Engineer: The target is a PadR family transcriptional regulator from Micrococcaceae: MTEEPTILGTQEAIDTDVGEFPQVWQRAVLPLRLLTELGKGPNYGYAVAASMVGHGFSRVKGATLYPALSKLELDGFLSTSWEDGQGGPGRKVYQLTEQGREELQRLEHAWSAFHVQVTGR

The starting nanobody, numbered sequentially along its chain, is: QVKLQQSGGGLVQPGGSLRLSCAASESTSNVDFRGWYRQAPGNQRELVATITRSGDTEYADSVKGRFTISRDNAKNTVYLQMNNLEPGDTAVYYCNLDAGSGPPGEYWYWGQGTQVTVSS

Computed backbone of the complex, before any changes:
């Protein structure tokens, strides 16, 4: 049985929801990853999620993303501002607080040490 | 379009209790993420409590153990039970609803606000 040469027009495997890393790791580092993205500047939640996919992370669904962002806000690491909606809902913009920038730096340093310990030699 | 109608609030002595309600005019997306914010005069709005569609809750440290967020999905309503109120809890309280997910569906709705005043 020979391979079919009519590959032209073959549906490409599009799997943007599957990251390059184990899900349990991605779940554990989600707070650090969100702070890292927002360290680039204020942004919308969906844009942060899209940027993470561009770095090889799995697509974070809204049911997970927005509670995670809200937890960071509740802990004082994010603040939000609102772009007005004309007669409808507005849009929420997240940004790091001063405390959030300090937390990002702390987690970056902790992560650097952690990965060395996890891998040993 | 979803509308949020708040009720409850008012004037209470320190140590008192109040219960706030926020009814949504219709059921929303699978996300259906609700929260309560508050805003004291001269301050920005701050997030106080959140509840997921499945009932998972989170609180700001300043209200843990005193406030309880809950929901009644049959009534499309969320509640904030506020106990042991302190003068620092004086603010306008706003409920919030995430009615969409995904691009550009990061749309949030606000209730009209409810004044809570804690004074001796």
């Amino acid at each position: 049985m020979t391979e079919e040469p009519t590959i032209l027009g073959t549906q490409e495997a599009i799997d943007t929801d599957v990251g390059e890393f184990p899900q349990v790791w991605q779940r554990a580092v989600l707070p650090l990853r969100l702070l890292t993205e927002l360290g680039k500047g204020p942004n919308y939640g969906y844009a942060v999620a899209a940027s993470m996919v561009g770095h090889g992370f799995s697509r974070v669904k809204g049911a997970t993303l927005y509670p995670a962002l809200s937890k960071l806000e509740l802990d004082g690491f994010l603040s939000t501002s609102w772009e007005d909606g004309q007669g409808g809902p507005g849009r929420k913009v997240y940004q790091l607080t001063e405390q959030g920038r300090e937390e990002l730096q702390r987690l970056e340093h902790a992560w650097s040490a952690f990965h060395v310990q996890v891998t040993g030699r | 379009q979803v509308k949020l109608q708040q009720s409850g609030g008012g004037l209470v002595q320190p140590g008192g209790s109040l219960r706030l309600s926020c009814a949504a005019s219709e059921s929303t997306s699978n996300v259906d993420f609700r929260g309560w914010y508050r805003q004291a005069p001269g301050n920005q709005r701050e997030l106080v409590a959140t509840i997921t569609r499945s009932g998972d809750t989170e609180y700001a440290d300043s209200v843990k153990g005193r406030f309880t967020i809950s929901r009644d999905n049959a009534k499309n309503t969320v509640y904030l039970q506020m106990n042991n109120l302190e003068p620092g809890d004086t603010a306008v309280y706003y409920c919030n609803l995430d009615a969409g997910s995904g691009p550009p569906g990061e749309y949030w709705y606000w209730g009209q606000g409810t004044q809570v005043t804690v004074s001796s």

Analyst: All structures and binding outcomes here are computed predictions, and none has been measured.

Engineer: Is the nanobody substitution E58V predicted to enhance affinity, reduce it or leave it unchanged?

Analyst: To reduce it sharply. E58, in CDR2, lies against K71 on a target helix and forms a salt bridge with it. Valine is short and uncharged, so it cannot form that bridge, and the mutant has no reliable pose. The starting design remains the template, the best so far.

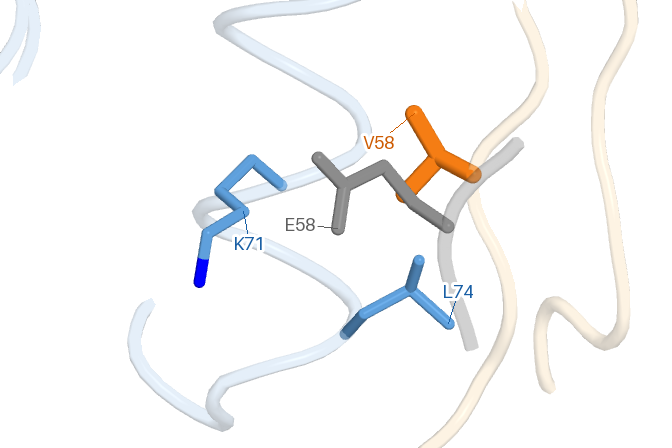
Close-up of E58V by target K71 and L74, with the old side chain gray, the new one orange and target residues blue. Here and below, any dashes link polar atoms that lie close in one sampled model; the text follows the consensus of the predictions, so the two can differ.

Engineer: Is D98L a predicted improvement on the template?

Analyst: Yes, a large one. In CDR3, D98 only grazes the target's Y66, whereas leucine packs against it. A nonpolar side chain probably suits that ring better than a carboxylate. Binder D32 also gains contact with target G62 and A63, and binder Y37 with target W82, although binder F33 leaves target P67. This mutant becomes the template.

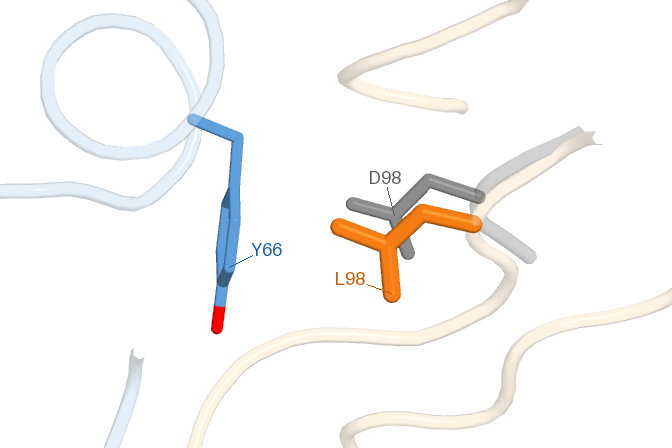
Close-up of D98L with target Y66.

Engineer: Do E58R, E106P and W108Y together compromise binding?

Analyst: Yes, predicted binding is weaker. R58 still touches target K71, but like charges replace the salt bridge. In CDR3, P106 loses glutamate's hydrogen bonds to target Y66 and the Y46 backbone. Y108 keeps tryptophan's contacts with target W82, K92 and G90, but not Y66. This mutant cannot separate the three effects, and none of its substitutions is kept.

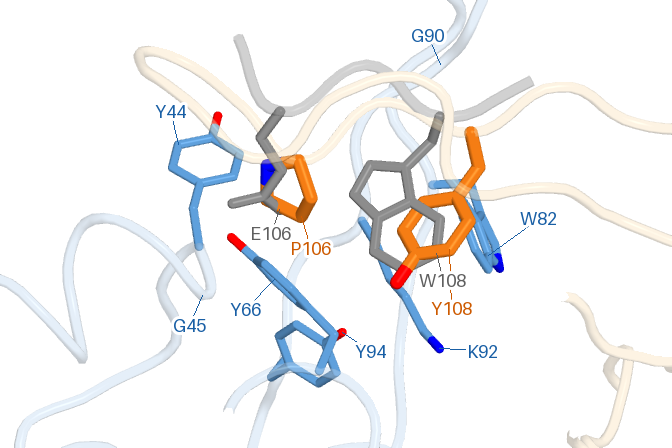
Close-up of W108Y and E106P with target residues including Y66, W82, G90 and K92.

Engineer: Does combining F33H, L98I and E106G give better affinity?

Analyst: No, far poorer predicted affinity. In the template, F33 of CDR1 rests on target S70, L98 on Y66, and E106 on Y46 and Y66. Histidine is more polar, isoleucine branches nearer the backbone, and glycine has no side chain. Any of these could matter, but without a dependable pose the new contacts are unknown.

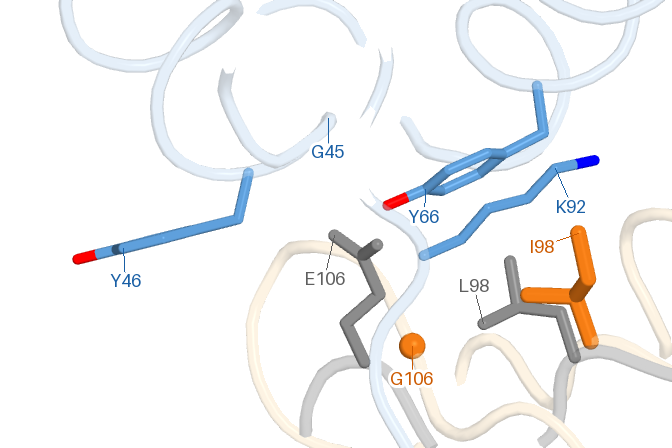
Close-up of E106G and L98I with target G45, Y46, Y66 and K92.

Engineer: How does a mutant with N96W, L98I and P103K compare with the template?

Analyst: It is predicted to fall far short, and its pose shifts. All three positions lie in CDR3. I98 still meets target Y66, but K103 loses proline's packing on target Y46, and W96 makes no consistent contact where asparagine brushed target W82. Losing the fit against Y46 may contribute, though it isn't tested alone.

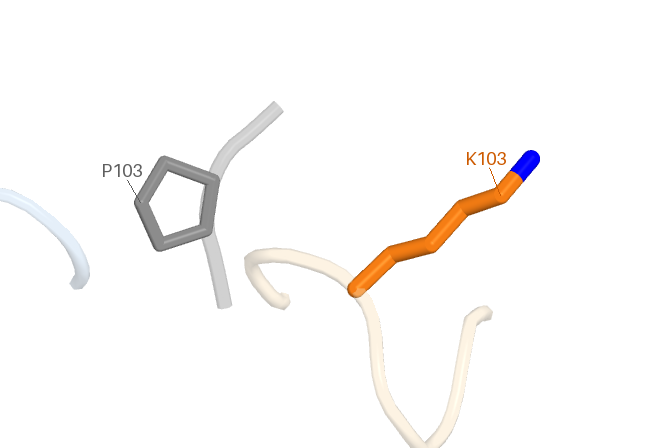
Close-up of P103K with the old binder laid onto the new pose, and no target residue near enough to draw.

Engineer: Would you class D32N as enhancing, reducing or neutral?

Analyst: Reducing, by the prediction. D32, in CDR1, sits against the target's helical G62 and A63. Asparagine keeps only G62, and binder Y37 loses target W82. The two side chains are similar in size, so the charge or hydrogen-bonding pattern may matter, although aspartate shows no salt bridge here.

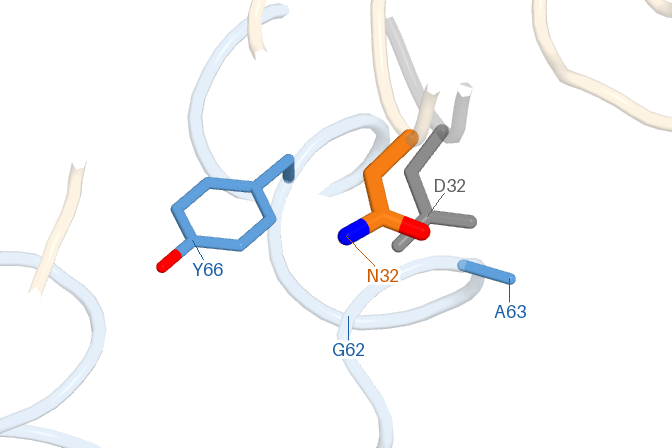
Close-up of D32N with target G62, A63 and Y66.

Engineer: Are L98W, E106F and W108Q together an improvement?

Analyst: No, a large predicted step backward, with no trustworthy pose. All three template residues touch target Y66, and W108 also packs on W82 and K92. Two bulkier replacements might crowd Y66, while glutamine removes an aromatic surface, but neither explanation is isolated.

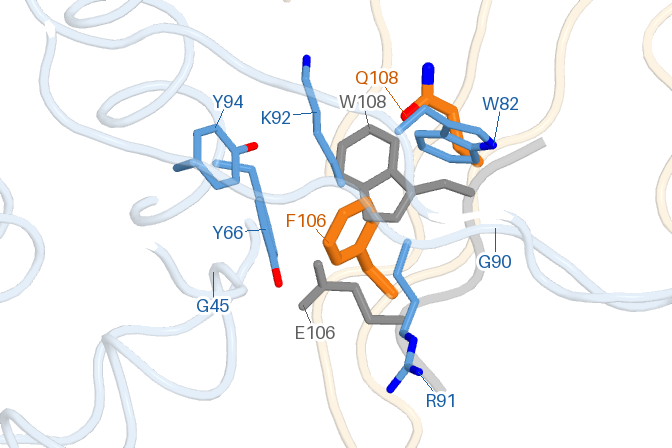
Close-up of E106F and W108Q with target residues including Y66, W82 and K92.

Engineer: Does E106P alone compromise binding?

Analyst: No, it is predicted to roughly match the template, which stays. Proline packs on target Y46 and Y66 without glutamate's hydrogen bonds, so those bonds appear dispensable. Elsewhere, binder F33 regains target P67, while binder D32 and Y37 lose contacts. The earlier decline with E58R and W108Y therefore probably isn't due to proline alone.

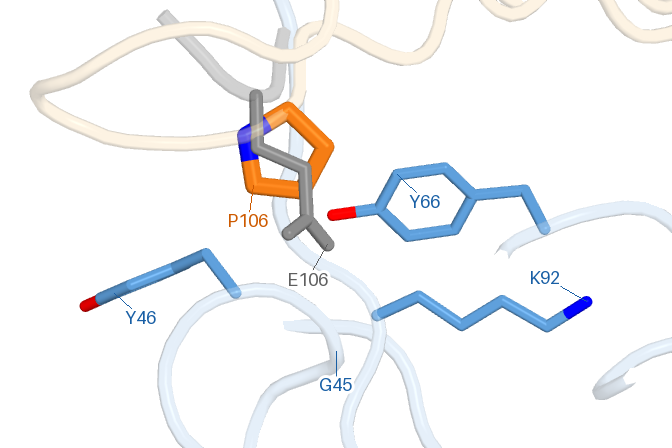
Close-up of E106P with target G45, Y46, Y66 and K92.

Engineer: Does L98F give better affinity than the template has?

Analyst: No, much poorer predicted affinity. Phenylalanine still contacts target Y66, but binder Y37 loses target W82 and binder Y109 loses target G88. The larger, rigid ring may disturb how the nanobody sits, which suggests that position 98 needs the right shape as well as hydrophobicity.

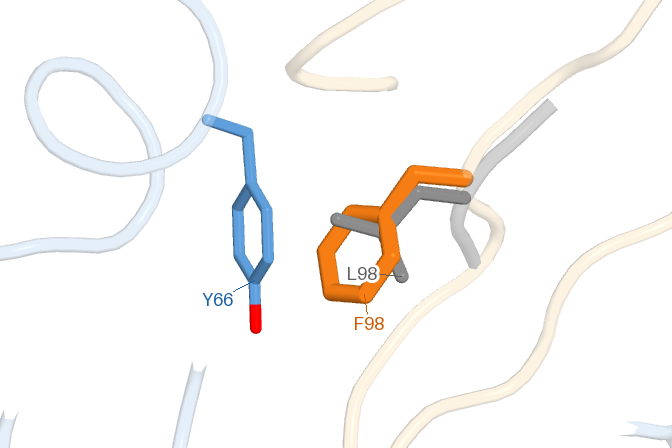
Close-up of L98F with target Y66.

Engineer: How does the combination of D32T, E58I and L98M compare?

Analyst: It falls well short in the prediction. T32 keeps target G62 and A63, and M98 keeps Y66. I58 spreads across target P67, K71 and L74 but gives up the salt bridge. Binder F33 loses target S70, and binder Y37 loses its hydrogen bond to target E73. Broader packing at 58 doesn't rescue this mutant, and no single cause stands out.

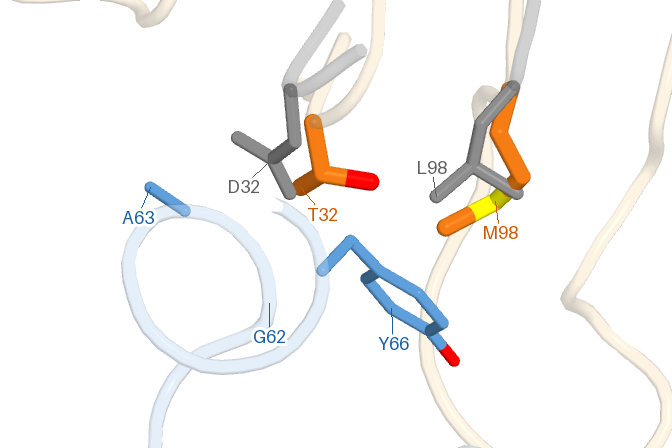
Close-up of D32T and L98M with target G62, A63 and Y66.

Engineer: Is Y109V enhancing, reducing or neutral?

Analyst: It reduces predicted affinity. Y109, in CDR3, covers G88 and P89 in a target loop, while valine reaches only P89. A broad ring probably fits that flat stretch better, and binder F33 regaining target P67 doesn't compensate.

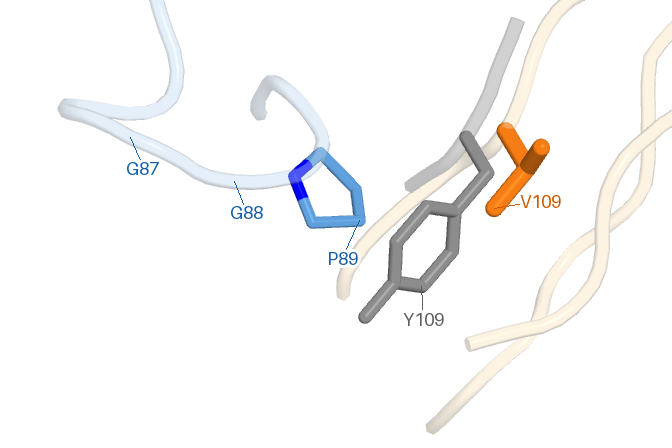
Close-up of Y109V with target G87, G88 and P89.

Engineer: Do E58Y, G102E and W108Y together improve on the template?

Analyst: Yes, a predicted improvement. In CDR3, G102 has no stable contact, but E102 forms a salt bridge with R59 in a target loop. Y58 packs on target K71 without the old bridge, so a charge at 58 isn't essential in this setting. Y108 loses target Y66 but keeps W82, K92 and the backbone hydrogen bond to G90. Binder D32 trades target A63 for Y66, and binder E106 adds a backbone hydrogen bond to target R91. The new charge pair is a plausible contributor, but no substitution is isolated. All three enter the template.

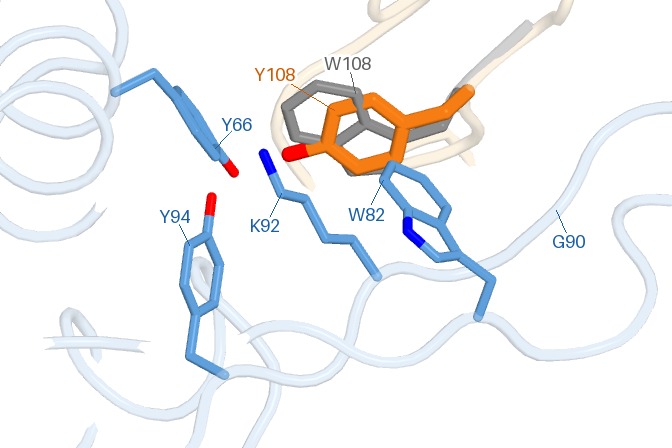
Close-up of W108Y with target Y66, W82, G90, K92 and Y94.

Engineer: Does Y107T compromise binding?

Analyst: Yes, heavily, according to the prediction. Y107, in CDR3, spans target P89 and R91, and the shorter threonine holds only P89. Binder Y37 also loses its hydrogen bond to target E73. Aromatic rings pack well against proline and arginine, so this one may help anchor CDR3.

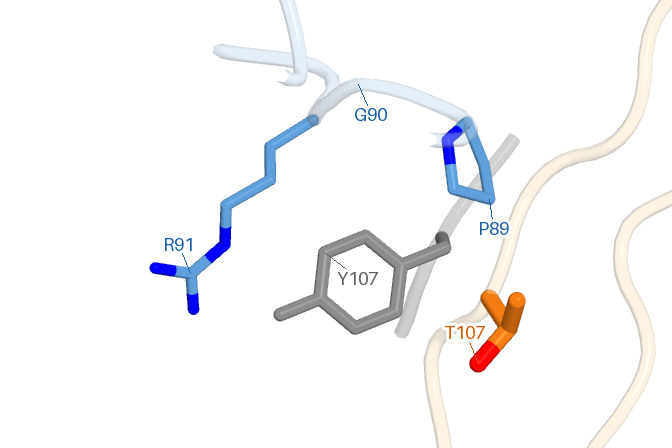
Close-up of Y107T with target P89, G90 and R91.

Engineer: Does D32N give better affinity on this template?

Analyst: No, far poorer predicted affinity, a larger drop than before. D32 touches target G62 and Y66, while asparagine holds neither steadily. Binder Y58 leaves target K71, and binder E106 loses its bond to target R91. Such scattered losses suggest that aspartate helps position the whole binding face.

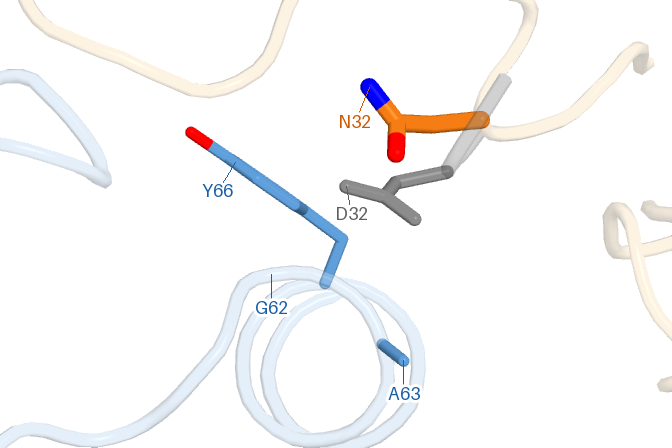
Close-up of D32N with target G62, A63 and Y66.

Engineer: How does T57A compare with the template?

Analyst: Its predicted affinity is about the same. Neither threonine nor alanine at this CDR2 position makes lasting contact with the target, which probably explains the tolerance. The template keeps T57.

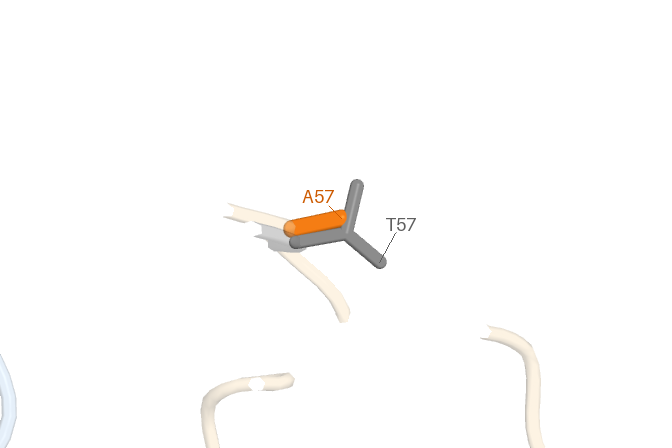
Close-up of T57A, with no target residue near enough to draw.

Engineer: How would you classify S29P, D32N and G100D together?

Analyst: As strongly reducing predicted affinity. Position 29, in CDR1, has no regular contact before or after. N32 retains target G62 and Y66 this time, and D100 in CDR3 just skims Y66, where glycine had no settled contact. Binder P103 loses target Y46, and binder Y37 loses its bond to target E73. D32N alone already costs a great deal, so the other substitutions can't be judged.

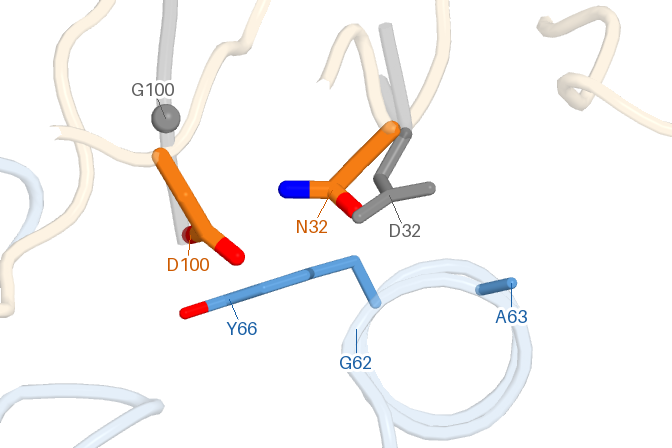
Close-up of D32N and G100D with target G62, A63 and Y66.

Engineer: Which design is best overall?

Analyst: The one carrying E58Y, D98L, G102E and W108Y, which has a confidently modelled interface and is predicted to bind far better than the start: QVKLQQSGGGLVQPGGSLRLSCAASESTSNVDFRGWYRQAPGNQRELVATITRSGDTYYADSVKGRFTISRDNAKNTVYLQMNNLEPGDTAVYYCNLLAGSEPPGEYYYWGQGTQVTVSS

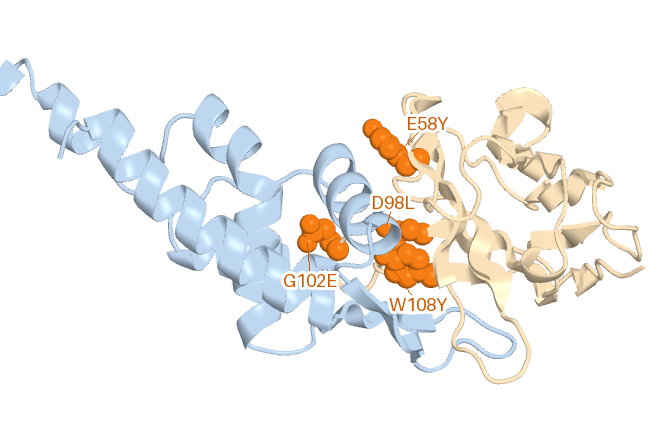
The whole final complex, with the target pale blue, the binder pale orange and side chains that differ from the start as orange spheres.

Engineer: What does this target want from a binder?

Analyst: The predictions favor leucine at binder position 98, against target Y66, and aspartate at 32, beside target G62 and Y66. They favor tyrosines at 107 and 109 around target P89, with an aromatic residue at 108 against target W82 and K92. Glutamate at 102, facing target R59, and tyrosine at 58, on target K71, are supported only together with Y108.

The binder's framework also carries the interface, though it goes untested: Y37 hydrogen-bonds to target E73 and K92, L47 packs on S70, E73 and L74, and W110 on W82. Binder position 106 tolerates proline on an earlier template, and 57 tolerates alanine.

The predictions argue against aspartate or phenylalanine at 98, asparagine at 32, valine at 58, and shrinking either Y107 or Y109.